# Mutations in a Nanobody Facing the Acidic Edge of a Ferredoxin Subunit

E86 is the residue to look at first. This glutamate sits in a loop of the target, and three side chains of the starting nanobody converge on it: R30 and R100 form salt bridges with it, and L32 rests against it. The target is the ferredoxin subunit of a non-heme iron oxygenase from a Leptospiraceae bacterium, a type of protein that passes electrons to its partner oxygenase.

Target sequence: MSFIKVAKTSDVSENRMTCVNTRHGRIALTRIGDELFAFENTCTHDDGSLDGGEIQGETVSCPRHGALFNIRTGAVERMPATEPIEVFEVRVSGEDIEIKID

Starting nanobody sequence: QVQLQESGGGLVQAGGSLRLSCAASGTFFRILAMGWYRQAPGKEREFVAAITNFGIAAYADSVKGRFTISRDNAKNTVYLQMNSLKPEDTAVYYCAVFVRDLETRRNSAYWGQGTQVTVSS

A model of the two together, with the target as the first chain:
């Protein structure tokens, strides 16, 4: 696994998803306070994107059926999803946001 | 496949402490995170805490500052240290292990059998 550049810090806003495409697939980035988060932009219930979902606290919702995922750990917090999303280690190098993927 | 073995529950007075443990074994998967959920009678299962394979932890608001999740990578074991226990913490606690299957590329959750925690007032 290695860190790759996926965005600039200026591309990411508080409580909003910025979607990027990587060799690993669709990944969403967001900021909560001083922290950056990177998570799989795919609802594990129906394999659709989480685009249009809401970030509230440290959770992201699926817009279609309301599954909730913890964005820090990927854990499911509300059905109908039963499987986690993947989350990624994030670092900032200068103005670049990098994530660790395989 | 992932197999889970839970231990550490029981009866404790309010203000007391318990430590839950969950040992995981398995092959052919990448572990994404491990954690704990709980379910009280008549309620839905709720998230308690999880920790990623790179050591980042998250907690439900109701347990922050009282519960600490940790893992021992050498033993593939996750622990939940529960301090300052309250009667509302009474529930069956389930260990969860979240994996990515390297052949199918799908995420899966594996669950322990459940451990009763009862906090008396």
């Amino acid at each position: 696994m290695s860190f790759i550049k996926v965005a600039k810090t200026s591309d990411v806003s508080e409580n909003r998803m910025t979607c990027v495409n990587t060799r690993h697939g669709r990944i969403a980035l967001t900021r909560i306070g001083d922290e950056l988060f990177a998570f799989e932009n795919t609802c594990t219930h129906d394999d659709g994107s989480l685009d249009g979902g809401e970030i509230q606290g440290e959770t992201v919702s699926c817009p279609r059926h309301g599954a909730l995922f913890n964005i820090r750990t990927g854990a499911v917090e509300r059905m109908p999803a039963t499987e986690p999303i993947e989350v990624f280690e994030v670092r900032v190098s200068g103005e670049d946001i990098e994530i660790k993927i395989d | 496949q992932v197999q889970l073995q839970e231990s550490g529950g029981g009866l404790v007075q309010a203000g007391g402490s318990l430590r839950l443990s969950c040992a995981a074994s398995g092959t052919f998967f990448r572990i994404l995170a491990m954690g704990w959920y709980r379910q009280a009678p008549g309620k839905e299962r709720e998230f308690v805490a999880a920790i990623t394979n790179f050591g980042i932890a998250a907690y439900a608001d109701s347990v922050k500052g009282r519960f600490t999740i940790s893992r021992d990578n050498a033993k593939n074991t996750v622990y939940l240290q529960m301090n300052s226990l309250k009667p509302e913490d009474t529930a069956v606690y389930y260990c969860a292990v979240f994996v990515r299957d390297l052949e199918t590329r799908r995420n899966s959750a594996y669950w322990g059998q459940g451990t009763q925690v009862t906090v008396s007032s």

Residues are numbered sequentially along each chain. Every structure and every binding outcome here was computed from modeled complexes, not measured at the bench.

The rest of the site is mixed. Target residues E40 and D47 add negative charge, R72 adds a positive one, and T73, A75, V76, P84, V87 and F88 offer smaller or greasier surfaces. In the starting model, CDR1 of the binder reached E86, CDR2 covered R72, T73 and the V87 to E89 stretch, and CDR3 lay along E40, D47 and P84. Framework residues Y37 and F47 met V76, A75 and E77.

## L32I, F98W and S108P

This design changed one CDR1 residue and two in CDR3. L32 had rested on the target's E86, F98 had covered A75 and P84, and S108 had made only light contact with E83 and P84.

Carrying L32I, F98W and S108P, the binder formed an interaction with the target predicted to be far weaker than that of the running best, which stayed as it was. The model did not settle on a reliable pose, so no new contacts can be read. Proline restricts the backbone, so S108P may have disturbed CDR3, but the three mutations were not separated.

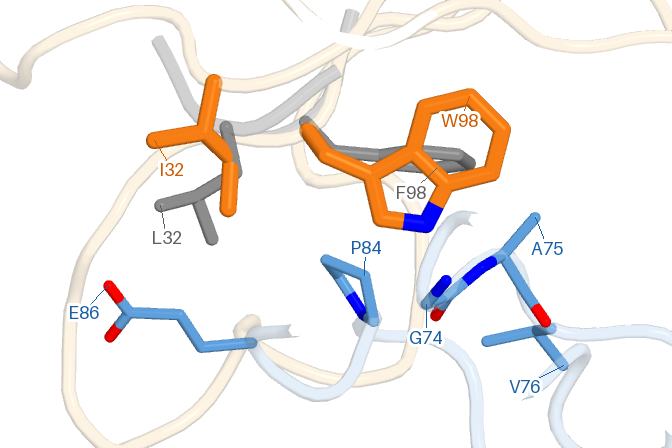
F98W and L32I near target residues G74, A75, V76, P84 and E86, with the variant laid onto the earlier design's pose; old side chains are gray, new ones orange and target residues blue. Throughout, dashed lines are the polar contacts of just the one model drawn; the description keeps to bonds found in a majority of the models.

## I51L and A109G

Both mutations were small. I51, in CDR2, lightly touched the target's T73. A109, late in CDR3, brushed T82, E83 and P84.

Our model suggested that I51L with A109G strongly hindered recognition of the target, and neither was kept. Again the placement was too uncertain to give contacts. Glycine makes a backbone more flexible, which may have loosened CDR3, but the light contacts of the old residues do not explain so large a drop.

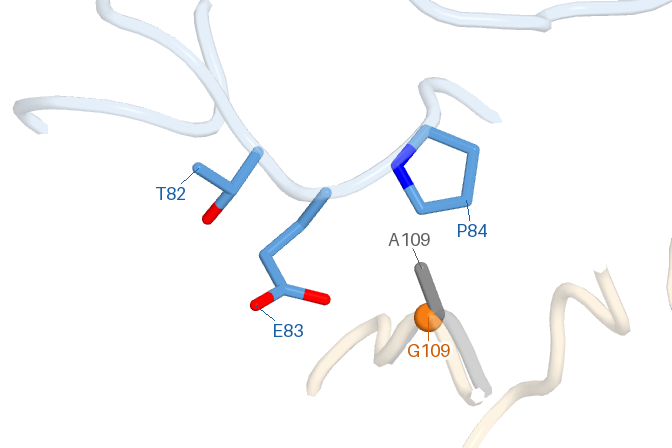
A109G near target residues T82, E83 and P84.

## R30N, F54Y and F98I

In the running best, R30 formed salt bridges with the target's E86 and D102. F54, in CDR2, packed against V87, F88 and E89, and F98 covered A75 and P84. This design replaced all three.

As a result of R30N, F54Y and F98I, predicted affinity decreased sharply, and the running best was unchanged. No trustworthy pose emerged. Asparagine carries no charge, so losing the attraction between R30 and the two acidic residues probably contributed, though the other two mutations may have mattered as much.

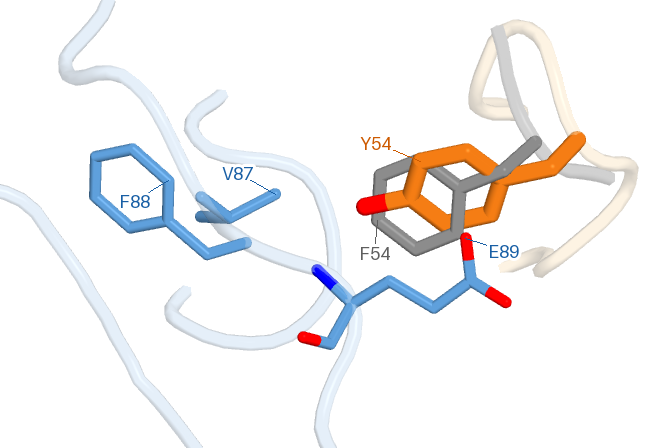
F54Y near target residues V87, F88 and E89, with the variant laid onto the earlier design's pose.

## I56F, F98P and S108G

I56, in CDR2, lay against the target's R72. F98 held its place on A75 and P84, and S108 still touched E83 and P84 only lightly.

Binding to the target under I56F, F98P and S108G was predicted to be impaired, a plain loss rather than a large one, and the running best stood. Here the model did give a pose, but a different one. F56 now lay against K5, V6, A7, K8 and D96 of the target, P98 against R23, and G108 had no lasting contact. The larger aromatic ring at 56 may have favored the new patch, but the contacts cannot say which mutation caused the shift.

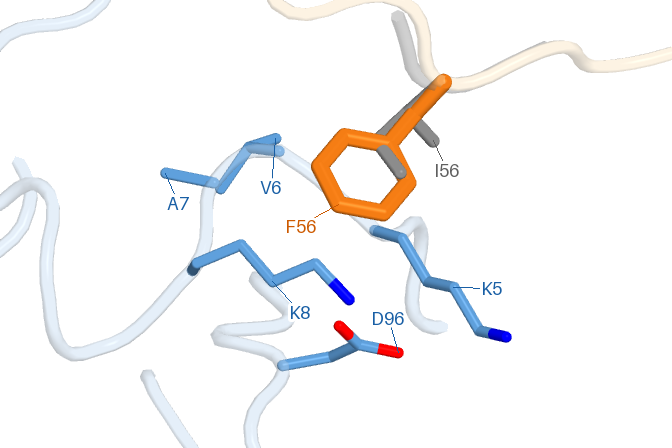
I56F near target residues K5, V6, A7, K8 and D96, with the old binder laid onto the new pose.

## F54Y, F98I and A109E

F54Y and F98I returned, this time with A109E in place of R30N. The old contacts were those of the running best: F54 on V87, F88 and E89, F98 on A75 and P84, and A109 lightly on T82, E83 and P84.

I'd call F54Y, F98I and A109E a clear loser for predicted binding to the target, and none was carried forward. The model offered no dependable contacts. A109E put a negative charge close to the target's E83, so repulsion is a likely part of the reason. The shared pair had now done badly in two designs, but never on its own.

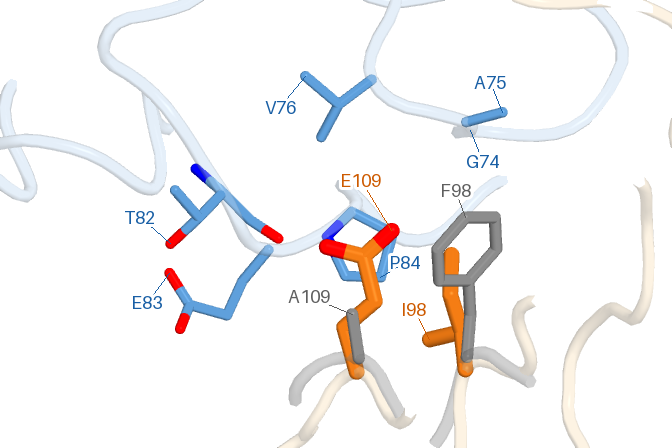
F98I and A109E near target residues G74, A75, V76, T82, E83 and P84, with the variant laid onto the earlier design's pose.

## A57D and A58S

This design altered two neighboring alanines in CDR2. A57 lightly touched the target's R72 and T73, while A58 packed against R72.

Model output for A57D and A58S: greatly improved predicted binding to the target. Both mutations were carried forward as the new running best. D57 still made only light contact with R72 and T73, but S58 packed against both and gained a hydrogen bond to T73. The likely reason is polarity: serine's hydroxyl can hydrogen bond where alanine's methyl cannot. D57 may also have helped by placing a negative charge near R72, and the two effects were not separated.

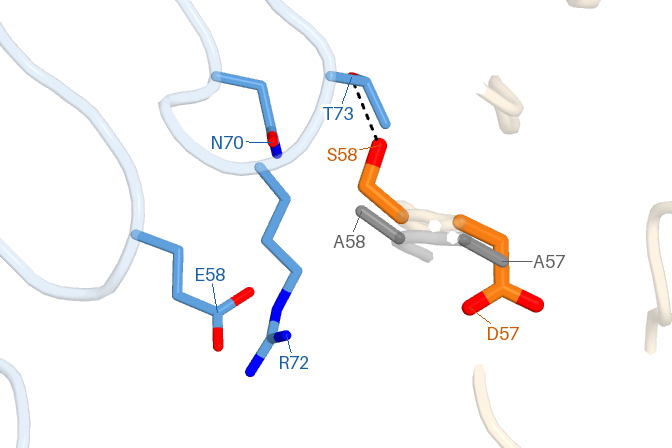
A58S and A57D near target residues E58, N70, R72 and T73.

## D57T and N107S

The new D57 was tested at once, together with N107 in CDR3. D57 lightly touched R72 and T73. N107 hydrogen bonded to the target's E40 and, through its side chain, to the backbone of P84, and it also packed on P84.

Carrying D57T and N107S, the binder formed an interaction with the target predicted to be weaker than that of the running best, so D57 and N107 stayed. T57 kept the same light contacts, but S107 only grazed E83 and E86, and S58 no longer packed on R72. Serine is shorter than asparagine, which probably explains the lost hydrogen bonds at 107, though D57T may have added to the loss.

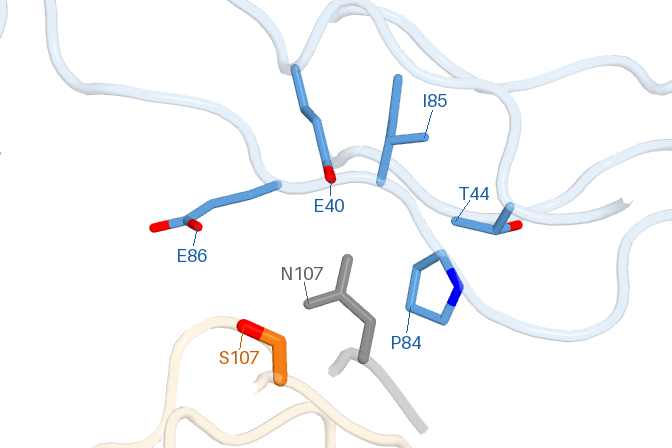
N107S near target residues E40, T44, P84, I85 and E86.

## I51N, S58G and R100P

I51 lightly touched T73, S58 packed on R72 and T73 with a hydrogen bond to T73, and R100, in CDR3, formed salt bridges with the target's E40 and E86. All three were replaced.

Our model suggested that I51N, S58G and R100P strongly hindered recognition of the target, and the running best was kept. The new contacts could not be resolved. R100P removed a positive charge that had faced two glutamates, a plausible source of much of the loss, but it was not tested alone.

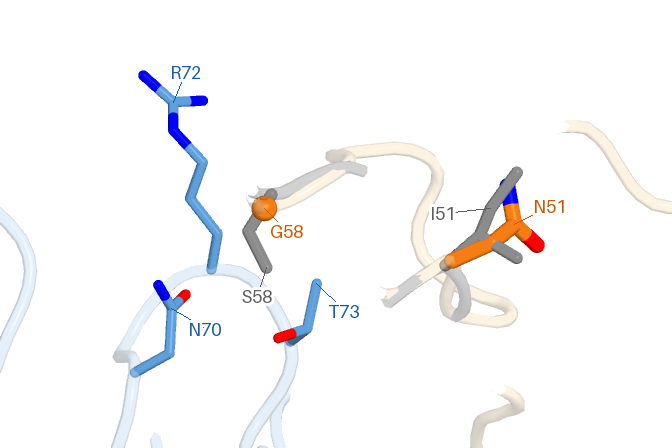
S58G and I51N near target residues N70, R72 and T73, with the variant laid onto the earlier design's pose.

## R30F, L32E and A33F

This design rewrote a stretch of CDR1. R30 had its salt bridges with E86 and D102, L32 rested on E86, and A33 lightly touched T73.

As a result of R30F, L32E and A33F, predicted affinity decreased sharply, and CDR1 was left as it had been. The model gave no firm placement. R30F removed a positive charge and L32E added a negative one, both near the target's E86, so lost attraction and new repulsion are the likely reason.

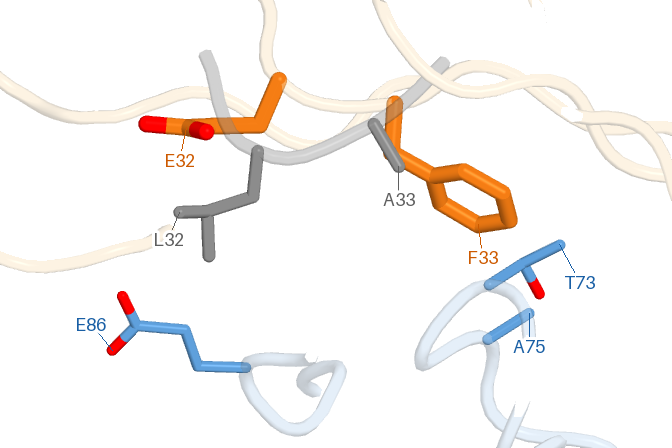
A33F and L32E near target residues T73, A75 and E86.

## F29D, T52V and F98G

F29, in CDR1, had no lasting contact with the target. T52, in CDR2, packed on T73, and F98 covered A75 and P84.

Binding to the target under F29D, T52V and F98G was predicted to be improved, a plain gain, and all three were carried forward. D29 still had no lasting contact, V52 packed on T73 as threonine had, and G98 only grazed P84. Elsewhere, the backbone of D57 gained a hydrogen bond to R72, and A109 now packed on E83. N107 packed on T44 instead of P84 but kept its hydrogen bonds, while S58 lost its packing on R72. Giving up the large ring at 98 may have let neighboring residues settle differently, but the contacts do not show which mutation brought the gain.

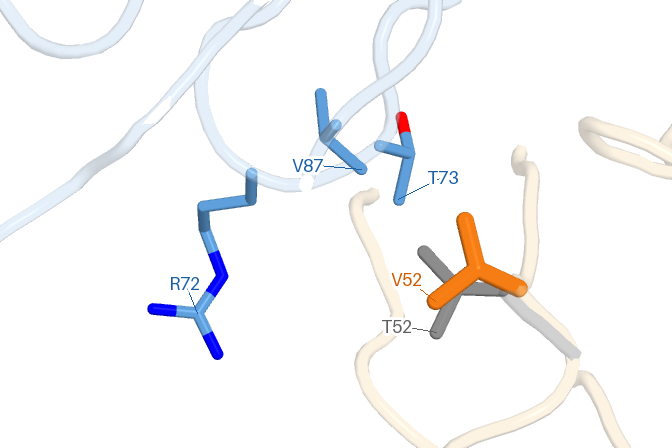
T52V near target residues R72, T73 and V87.

## I56D and N107K

I56 packed on R72. N107 hydrogen bonded to E40 and to the backbone of P84, and packed on T44.

I'd call I56D and N107K a clear loser for predicted binding to the target, and the running best stayed. No pose could be trusted. Each new charge had an opposite one nearby on the target, D56 near R72 and K107 near E40, so opposite charge was apparently not enough to replace the old contacts. The contacts explain no more than that.

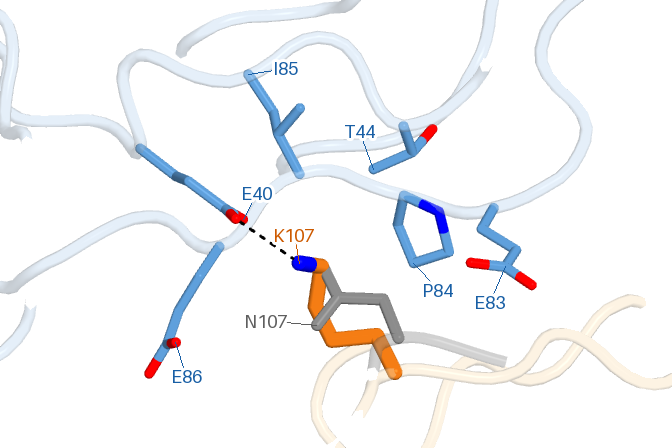
N107K near target residues E40, T44, E83, P84, I85 and E86.

## R30N, I51Y and S58Y

In the running best, R30 now formed its salt bridge with E86 alone. I51 lightly touched T73, and S58 packed on T73 and hydrogen bonded to it.

Model output for R30N, I51Y and S58Y: severely impaired predicted binding to the target. None was kept, and the model did not commit to new contacts. Two large tyrosines near T73 may have been too bulky for the space, although R30N also cost a charge.

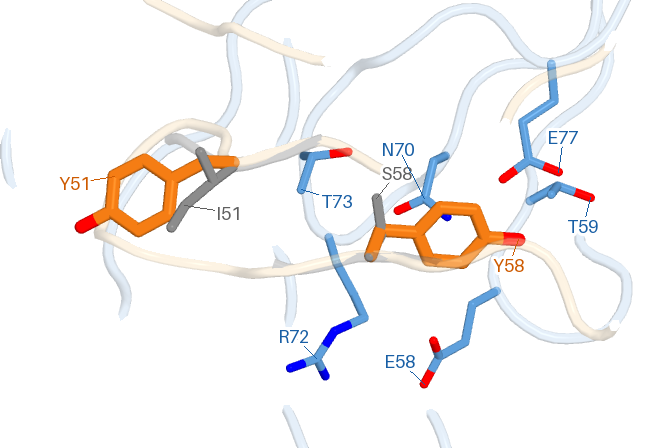
S58Y and I51Y near target residues E58, T59, N70, R72, T73 and E77, with the variant laid onto the earlier design's pose.

## A33F, F54I and D57R

A33 lightly touched T73, F54 packed on V87, F88 and E89, and the backbone of D57 hydrogen bonded to R72.

Carrying A33F, F54I and D57R, the binder formed an interaction with the target predicted to be far weaker than that of the running best, which did not change. The new side chains could not be placed with confidence. D57R set a positive charge near the target's own R72, so repulsion probably played a part, alongside any effect of the other two mutations.

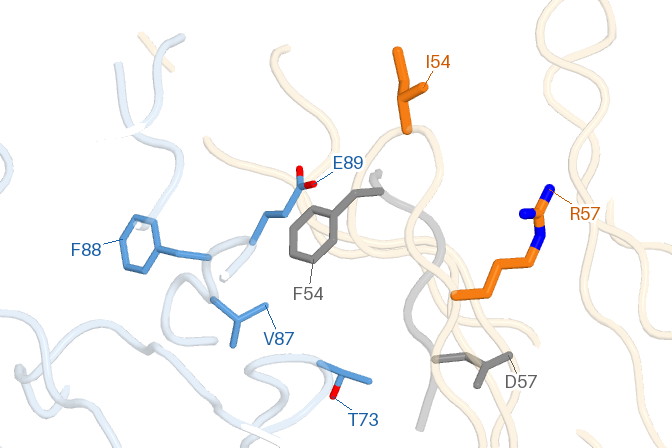
F54I and D57R near target residues T73, V87, F88 and E89.

## L32F and N107D

L32 now packed on both P84 and E86. N107 still hydrogen bonded to E40 and to the backbone of P84, and packed on T44.

Our model suggested that L32F and N107D strongly hindered recognition of the target, so both old residues remained. The predicted pose was not reliable enough to read. N107D put a negative charge beside the target's E40, and repulsion there is a reasonable inference, though L32F may also have contributed.

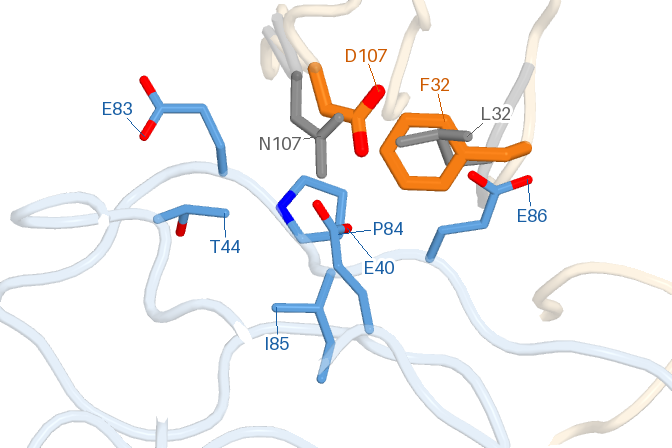
N107D and L32F near target residues E40, T44, E83, P84, I85 and E86, with the variant laid onto the earlier design's pose.

## R106Y and A109K

R106, in CDR3, formed a salt bridge with the target's D47. A109 packed on E83.

As a result of R106Y and A109K, predicted affinity decreased sharply, and neither was carried forward. No contacts could be assigned with confidence. Tyrosine has no positive charge to pair with D47, which is the likeliest reason. A109K brought a positive charge near E83, but that did not rescue the design.

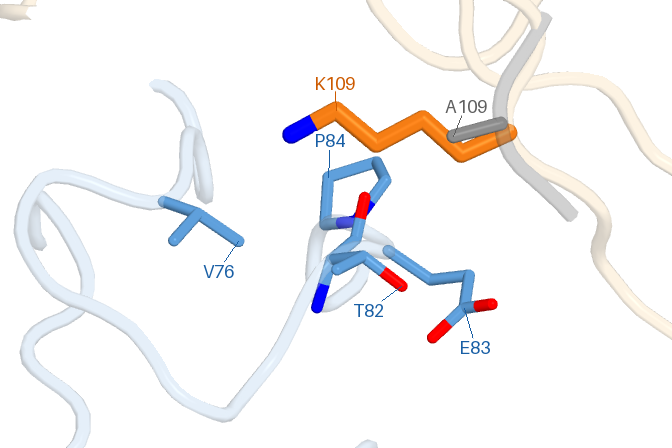
A109K near target residues V76, T82, E83 and P84, with the variant laid onto the earlier design's pose.

## D57Y and S58G

The backbone of D57 hydrogen bonded to R72, while S58 packed on T73 and hydrogen bonded to it. This design replaced both.

Binding to the target under D57Y and S58G was predicted to be severely impaired, and D57 and S58 were retained. Y57 and G58 each made only light contact with R72 and T73, and N107 lost its packing on T44. Glycine has no side chain to hydrogen bond with T73, which probably accounts for part of the loss.

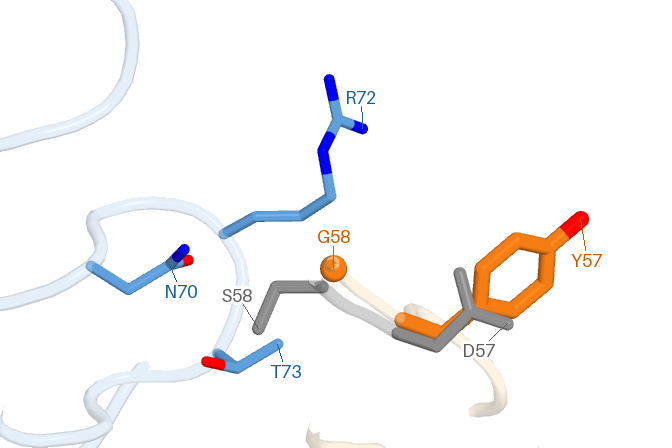
S58G and D57Y near target residues N70, R72 and T73.

## The best design

The overall best was the design that combined A57D and A58S with F29D, T52V and F98G. It was predicted to bind far better than the start, with a confidently modeled interface.

Final nanobody sequence: QVQLQESGGGLVQAGGSLRLSCAASGTFDRILAMGWYRQAPGKEREFVAAIVNFGIDSYADSVKGRFTISRDNAKNTVYLQMNSLKPEDTAVYYCAVGVRDLETRRNSAYWGQGTQVTVSS

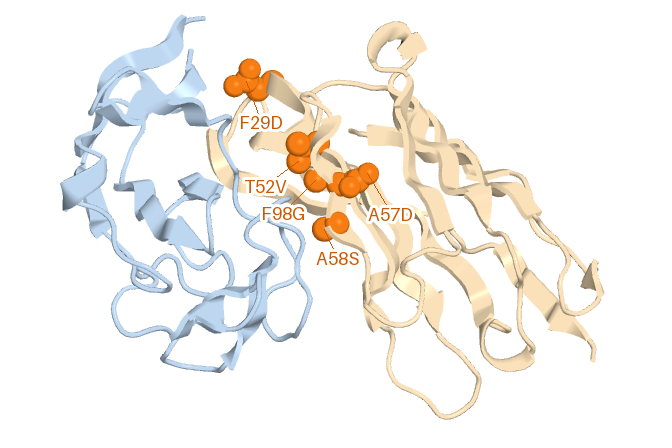
The whole final complex, with the target in pale blue, the binder in pale orange and the side chains that differ from the start as orange spheres.

## What this target wants from a binder

The predictions favor positive charge opposite the target's acidic residues: R30 facing E86, R100 facing E40 and E86, and R106 facing D47. Every design that replaced one of these arginines was predicted to do far worse, though always with other mutations present.

Around R72 and T73, they favor a small polar residue at 58, where serine did better than alanine in a paired change, and aspartate at 57. Threonine, arginine and tyrosine at 57 all came with losses. I56 and the lightly touching I51 are also best kept, since no replacement helped.

At 107, asparagine suits the site because it bonds to both E40 and the backbone of P84. Serine, lysine and aspartate all appeared in weaker designs. L32 and F54 are likewise safest unchanged, as is A109, where glycine, glutamate and lysine all accompanied large losses.

Position 98 is more open. Glycine was part of an improved design, while tryptophan, isoleucine and proline appeared only in weaker ones, so a large side chain there does not seem to be required. Above all, the predictions advise against adding negative charge near E40, E83 or E86, positive charge near R72, or bulk beside T73.